# Sequence edits to a minibinder against a thymidylate kinase-like protein

The target is a bacterial thymidylate kinase-like domain-containing protein.

Target sequence: MKNNKVRIITFSGVDGAGKTTILTEFSRILATKYQENIVFLRHRPSILPILSAIKHGRKKASEKTMESLPRTGGNKSKLSSYIRFFYYLTDFILGQWIVYFKYSLNGKIIIYDRYYFDFIFDSRRSNIDLSEGFVSFFYRFVFKPEMNIFLYADPDIILQRKQELDKQTIEKLTQKYVSFFNKQKNNKQYICIENIDISDTLEHIEKIYSEKIGKGENA

Starting binder sequence: MSFSFDSDFYDFLLLNLEDTLEFIPFMYSILKELIKELDEDGDDELQEVLKAFFEKLKEVEKIFKKFFEKMKEFSKFFKEYFDDFKDF

Computed backbone of the complex, before any changes:
Amino acid sequence: MKNNKVRIITFSGVDGAGKTTILTEFSRILATKYQENIVFLRHRPSILPILSAIKHGRKKASEKTMESLPRTGGNKSKLSSYIRFFYYLTDFILGQWIVYFKYSLNGKIIIYDRYYFDFIFDSRRSNIDLSEGFVSFFYRFVFKPEMNIFLYADPDIILQRKQELDKQTIEKLTQKYVSFFNKQKNNKQYICIENIDISDTLEHIEKIYSEKIGKGENA
Amino acid sequence: MSFSFDSDFYDFLLLNLEDTLEFIPFMYSILKELIKELDEDGDDELQEVLKAFFEKLKEVEKIFKKFFEKMKEFSKFFKEYFDDFKDF
């Protein structure tokens, strides 16, 4: 009975590793073969009333930013990073409940194109000067998806298809995700797959999904 | 509906509610310290935003505590029912 329901599936991957193709085709398999209702989300649920207040102060912060290049040891800059991080974190932690009640309670499978751990490791997206270790500590408060798929590929193949990153950056990012996934308490929910052939990758992901729901139906 | 009220459903809710209830007071403590730091620096506008955030968290905490107590009461009743059933 336990571990037999799949509520949340996440897909992460370096650009050029085939994430969008795999995510799209697997969602089609779920909808047609397994008769599942699918909802696509990115990792940032939002609570607009608080953002409206920050948006107003953000205009003032923009003007202050043009005047206030860091002049001290960054104490106020570091304080701003904590405020932005904790605001985002609270928005995420409370927002996941809204998503749960809106979609999961209605029998829909949520497919995230990126999740909290993408926020940890993709520093290009945040203006938060905080350590990855500190940010990853708060993953304990985040819903743990039943299936987390990290897709990677040979950096040379990624560069052949997309030239947005260099080889060293691709390797570092891949290693960060693999390390994080391997450290999770229930690491069977965290799967790293080298996406060499799309059909093989889809078959592998479907096998994992089928095993999870099959045990629930047997129970 | 695949959302039947079995023990797995309530265990999921209780676990995540407990985590959320632990998070909210943790954030409450952090916001108090941030507000104190801003008061010393004299940034009144940002301080007022954080105070509003702090008050909103207090309201949210009350809602989640009430929800958690209801779910805990139901889970206890559900477990006692299953324990009686196991004796057969």

Every structure here is predicted, and every binding outcome is inferred from those structures rather than measured.

## 1. D8G+F12W

Relative to the starting design, D8G+F12W is predicted to bind better. Both edits lie in the binder's first helix. Gly8 gives up the salt bridge that Asp8 makes with target Arg7, while Trp12 keeps the contacts of Phe12 with target Arg7, Tyr100 and Phe143. The larger indole may cover this patch more fully, although neither edit is tested alone. This variant becomes the template, the design on which further edits are made.

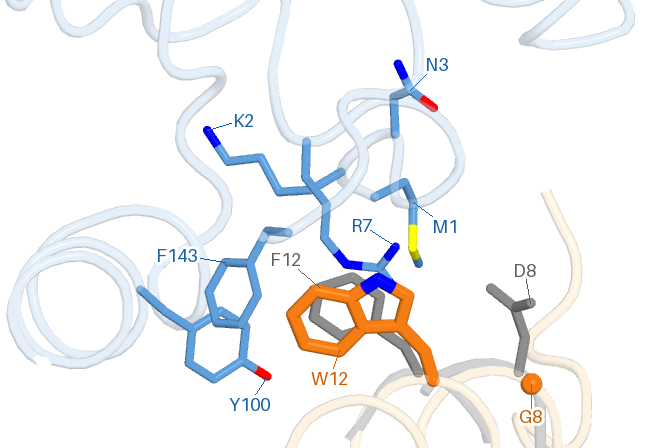
F12W and D8G near target Arg7, Tyr100 and Phe143, with old side chains in gray, new in orange and target residues in blue. Here and below, any dashes link polar atoms that lie close in one sampled model; only those that persist from model to model count as bonds in the text.

## 2. M27L

The model suggests that M27L leaves affinity for the target about where it was. In the binder's first helix, Met27 rests against target Phe86, and Leu27 keeps that contact while adding target Thr90. Elsewhere, binder Asp41 loses target Lys76. Either medium-sized hydrophobic side chain appears adequate, and the template keeps Met27.

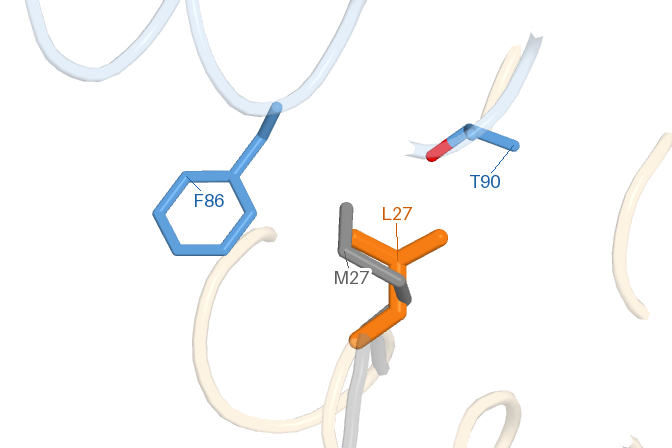
M27L beside target Phe86 and Thr90.

## 3. F9D+L34M

Scoring F9D+L34M suggests essentially unchanged predicted binding to the target. In the first helix, binder Asp9 trades the contact of Phe9 with target Leu105 for salt bridges to target Lys5 and Arg7. Binder Met34 keeps the contact of Leu34 with target Ile83 and also reaches Leu79, Tyr82 and Phe86. The binder shifts, and its Leu38 and Phe53 lose contacts, so gains and losses may cancel. Neither edit is carried forward.

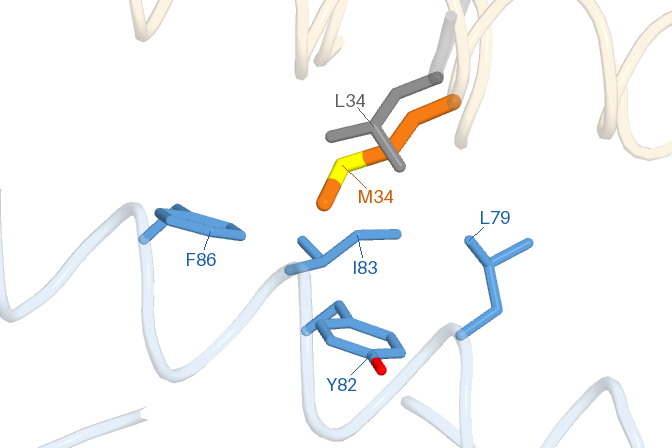
L34M among target Leu79, Tyr82, Ile83 and Phe86.

## 4. E48P+L57K

With E48P+L57K, the complex is predicted to weaken greatly. Both sites are in the binder's second helix. Position 48 has no stable target contact before or after, but proline tends to disrupt helices. Binder Leu57 grazes target Thr90 and Leu94, whereas Lys57 grazes only Leu94 and brings a charge close to that nonpolar side chain. The binder also repositions. Either edit could be responsible, and both are discarded.

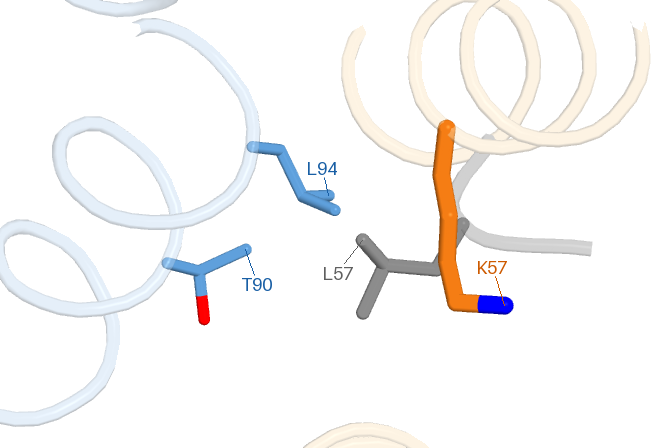
L57K near target Thr90 and Leu94.

## 5. D41E+F53S

The predicted affinity of the D41E+F53S variant, set against the template, comes out behind. Binder Phe53, in the second helix, lies against target Leu48, Tyr87 and Thr90, of which the small, polar Ser53 retains only Tyr87. In the first helix, binder Asp41 contacts target Lys76, while Glu41 only brushes target Asn75 and Leu79. Loss of the aromatic ring is a plausible cause, though it is not isolated. The template stands.

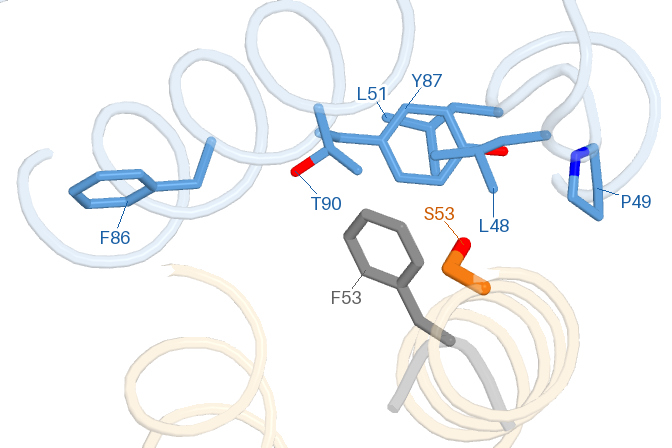
F53S with surrounding target residues, including Leu48, Tyr87 and Thr90.

## 6. L34V+F64I

Relative to the template, L34V+F64I is predicted to bind worse. Binder Val34 keeps target Ile83 and adds Leu79, but binder Leu38 and Leu50 both lose Ile83. In the second helix, replacing binder Phe64 with isoleucine removes an aromatic contact with target Trp97 and leaves a marginal one with target Leu94. Both smaller side chains may loosen the hydrophobic fit, and neither is kept.

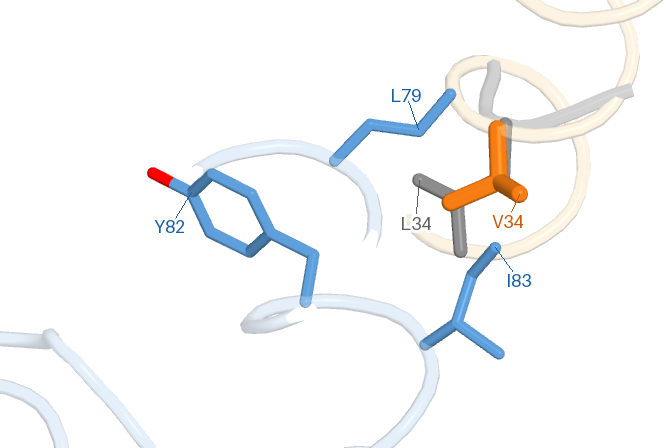
L34V beside target Leu79, Tyr82 and Ile83.

## 7. E37N

The model suggests that E37N leaves affinity roughly unchanged. Binder Glu37, late in the first helix, leans on target Leu79, while the shorter, neutral Asn37 makes no lasting target contact. Neither that contact nor the charge seems to contribute much. The template retains Glu37.

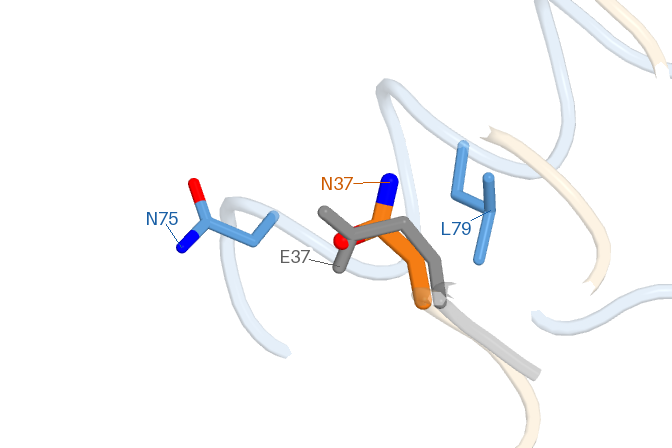
E37N near target Asn75 and Leu79.

## 8. L17A

Scoring L17A suggests poorer predicted binding to the target. Binder Leu17, in the first helix, sits against target Trp97. Ala17 still touches that residue, but a methyl group presumably covers much less of the indole. Binder Trp12 also loses target Arg7, and new contacts from binder Phe3, Phe9 and Thr20 apparently do not compensate. Leu17 stays.

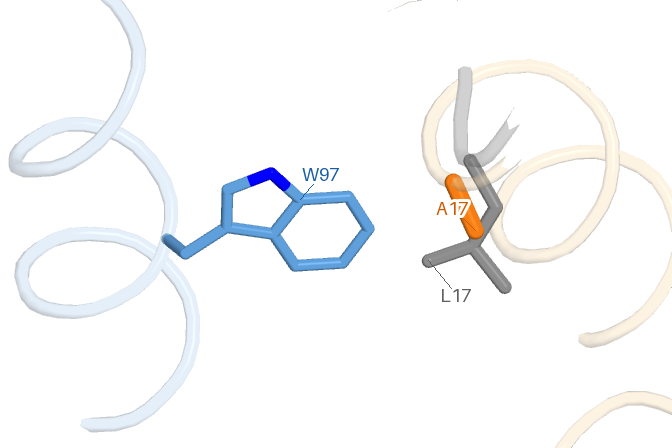
L17A beside target Trp97.

## 9. D19T+F26L

Owing to D19T+F26L, the modelled complex strengthens. Both edits are in the binder's first helix. Thr19 contacts target Phe141, as Asp19 does, and the change from Phe26 to Leu26 switches that position's partner from target Phe138 to Phe141. The binder settles differently, and its Phe53 loses target Leu48. Removing a charge and adding a leucine beside Phe141 may both suit that nonpolar ring, but their effects cannot be separated. Both edits enter the template.

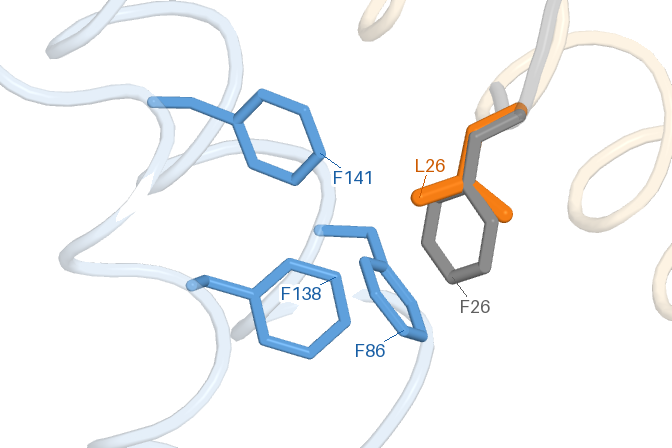
F26L with target Phe86, Phe138 and Phe141.

## 10. L13Y

The computed affinity of the L13Y variant comes out behind that of the new template. Binder position 13, in the first helix, contacts target Trp97 as either leucine or tyrosine. The binder moves, bringing its Phe9 to target Tyr100 and its Phe53 to target Phe86. These contacts do not explain the decline, though the bulkier, more polar ring may fit less well. The edit is dropped.

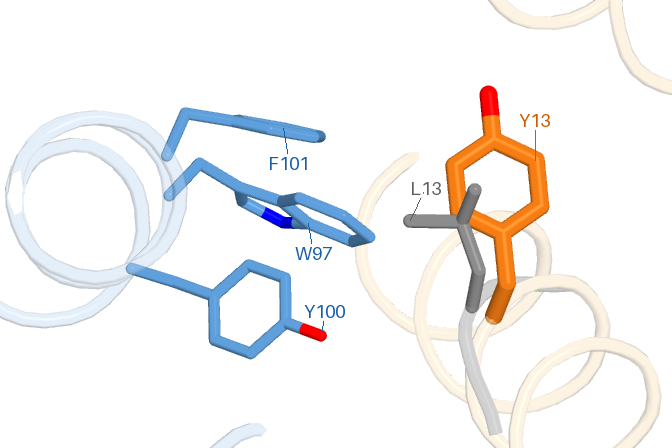
L13Y near target Trp97, Tyr100 and Phe101.

## 11. L17W

Relative to the template, L17W is expected to bind worse. Binder Trp17 meets target Trp97 as Leu17 does, but the binder is displaced and its Leu34 loses target Ile83. Since alanine also fares worse here, the site seems to need a side chain large enough to cover the target's ring without crowding it. The template keeps Leu17.

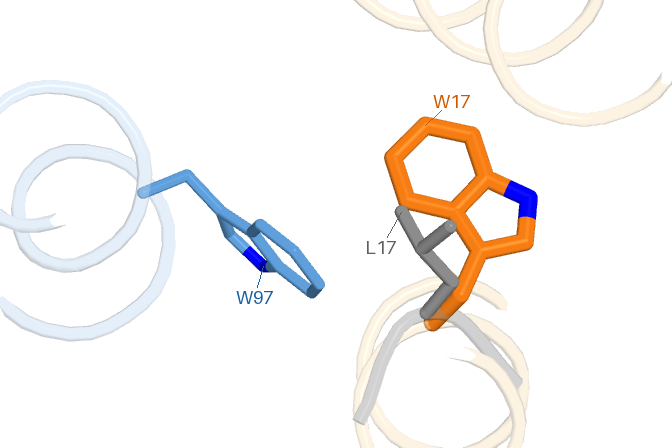
L17W beside target Trp97.

## 12. V49Y+F67Y

The model suggests that V49Y+F67Y leaves affinity lower than before. In the second helix, binder Tyr49 reaches target Ile54 and Met66, where Val49 has no persistent contact. Binder Tyr67, however, loses the contact that Phe67 makes with target Phe101, and binder Trp12 loses target Arg7. The added hydroxyl at position 67 may be unwelcome, or the bulk at 49 may disturb the fit. Neither edit is retained.

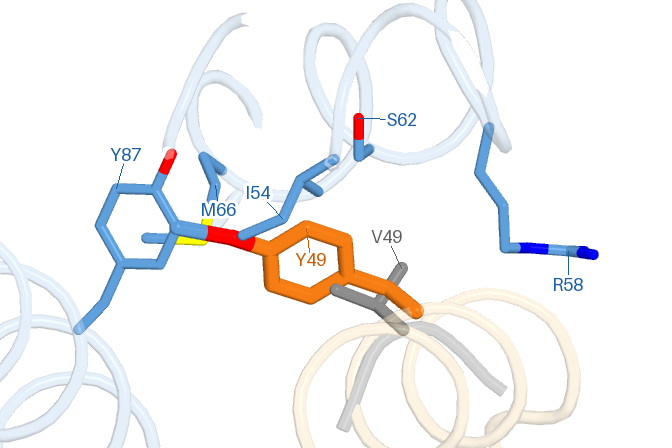
V49Y with nearby target residues, including Ile54, Ser62 and Met66.

## 13. F53D+F64I

Scoring F53D+F64I suggests much poorer predicted binding to the target. Binder Asp53 touches target Tyr87 in place of the contact between Phe53 and target Thr90. Binder Ile64 only skims target Leu94 and Trp97, both of which Phe64 engages. The binder shifts, and its Leu46 loses target Ile83. Removing both rings from the second helix and placing a carboxylate near a largely nonpolar surface probably accounts for the loss. The template is unchanged.

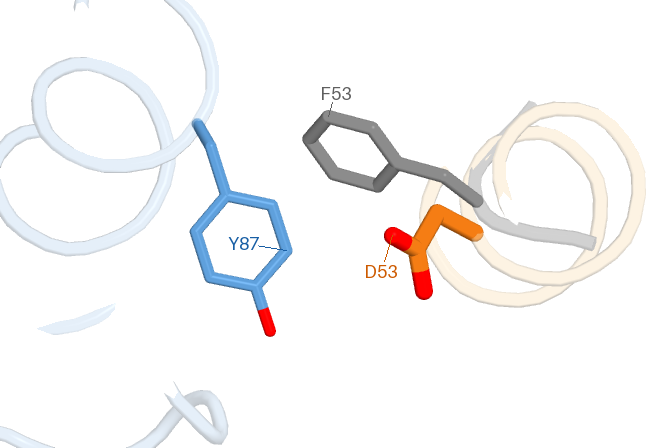
F53D beside target Tyr87, with the old binder superimposed on the new pose.

## 14. S2G

With S2G, the complex is expected to hold about as well as before. Binder Ser2, in the N-terminal loop, makes only glancing contact with target Gly107, and Gly2 has no consistent partner. This side chain appears to matter little, and the edit is not adopted.

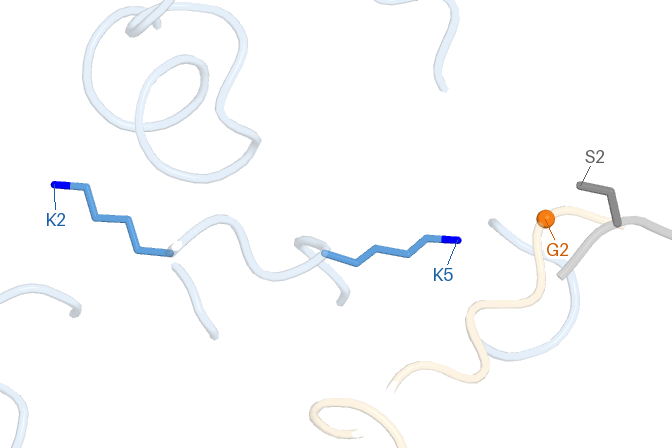
S2G near target Lys2 and Lys5.

## 15. D6S+L57K

The predicted affinity of the D6S+L57K variant comes out far behind that of the template. Binder position 6, in the N-terminal loop, has no stable target contact in either design. Binder Lys57 loses the light contacts of Leu57 with target Thr90 and Leu94, the binder moves, and its Leu50 leaves target Ile83. Both variants containing L57K fall sharply, which implicates the lysine without isolating it. Leu57 may help hold the binder's helices together, a role that target contacts would not reveal. Both edits are discarded.

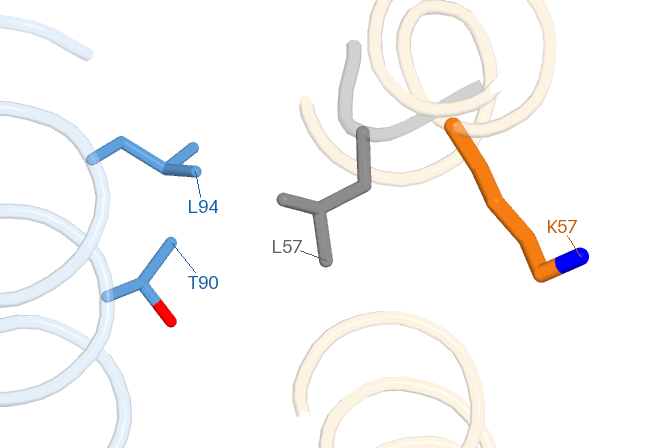
L57K with target Thr90 and Leu94.

## 16. L34V

Relative to the template, L34V alone is predicted to bind worse. Binder Val34 again keeps target Ile83 and adds Leu79, while binder Leu46 moves from target Ile83 to Leu69. In both valine variants, other binder leucines lose Ile83, so the shorter, β-branched side chain may unsettle this hydrophobic cluster. Valine also favors helices less than leucine or methionine does. Leu34 stays.

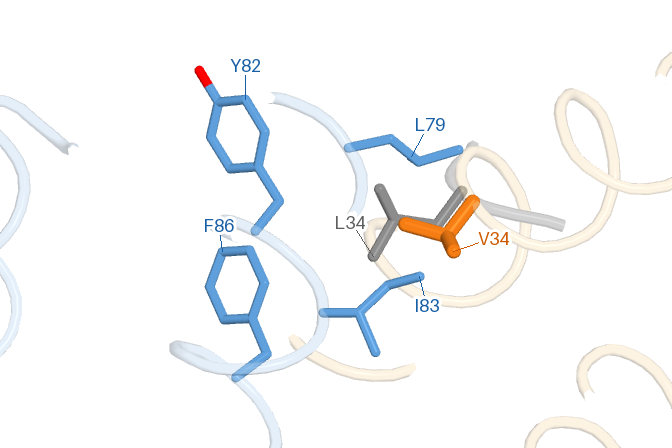
L34V among target Leu79, Tyr82, Ile83 and Phe86.

## 17. L13I

The model suggests that L13I leaves affinity for the target higher than before. Binder Leu13 contacts target Trp97, whereas Ile13 lies against target Tyr100. The two side chains match in size and are similarly hydrophobic, so the gain probably comes from shape. Together with the tyrosine result, this points to a site suited to a compact aliphatic group. The edit joins the template.

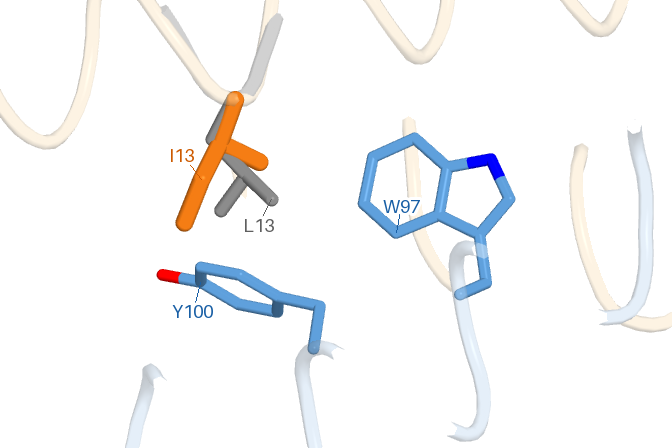
L13I with target Trp97 and Tyr100.

## Final design

The best design carries D8G+F12W+L13I+D19T+F26L. It is predicted to bind far better than the starting design, and its interface is modelled with confidence.

Final binder sequence: MSFSFDSGFYDWILLNLETTLEFIPLMYSILKELIKELDEDGDDELQEVLKAFFEKLKEVEKIFKKFFEKMKEFSKFFKEYFDDFKDF

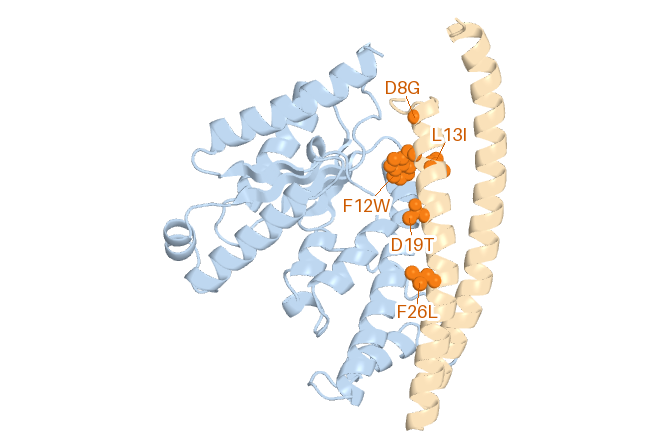
The final complex, with the target in pale blue, the binder in pale orange and side chains that differ from the start as orange spheres.

## What the target wants from a binder

The predictions favor two helices presenting a long hydrophobic face to the target. On the binder's first helix, they favor a large aromatic at position 12 against target Arg7, Tyr100 and Phe143, isoleucine at 13 against target Tyr100, and leucine at 17 against target Trp97. Uncharged Thr19 and Leu26 are favored as a pair beside target Phe141. Position 27 accepts methionine or leucine against target Phe86, and position 34 prefers leucine to valine against target Ile83. Binder Thr20 hydrogen-bonds to target Trp97, and binder Phe23 sits among target Leu89, Thr90, Ile93 and Phe141, but neither is tested.

On the binder's second helix, the predictions favor keeping Phe53 against target Tyr87 and Thr90, Phe64 against target Leu94 and Trp97, and Phe67 against target Phe101. They also favor binder Leu57, despite its slight contact with the target. All the evidence for this helix comes from paired edits.

The changes to avoid in the binder are tyrosine at 13, much smaller or larger residues at 17, valine at 34 and, less certainly, polar or charged residues at 53 and 57. Binder positions 2 and 37 tolerate the edits tried. Extra contacts or salt bridges do not reliably improve predicted binding, which appears to depend more on the size and shape of the nonpolar side chains.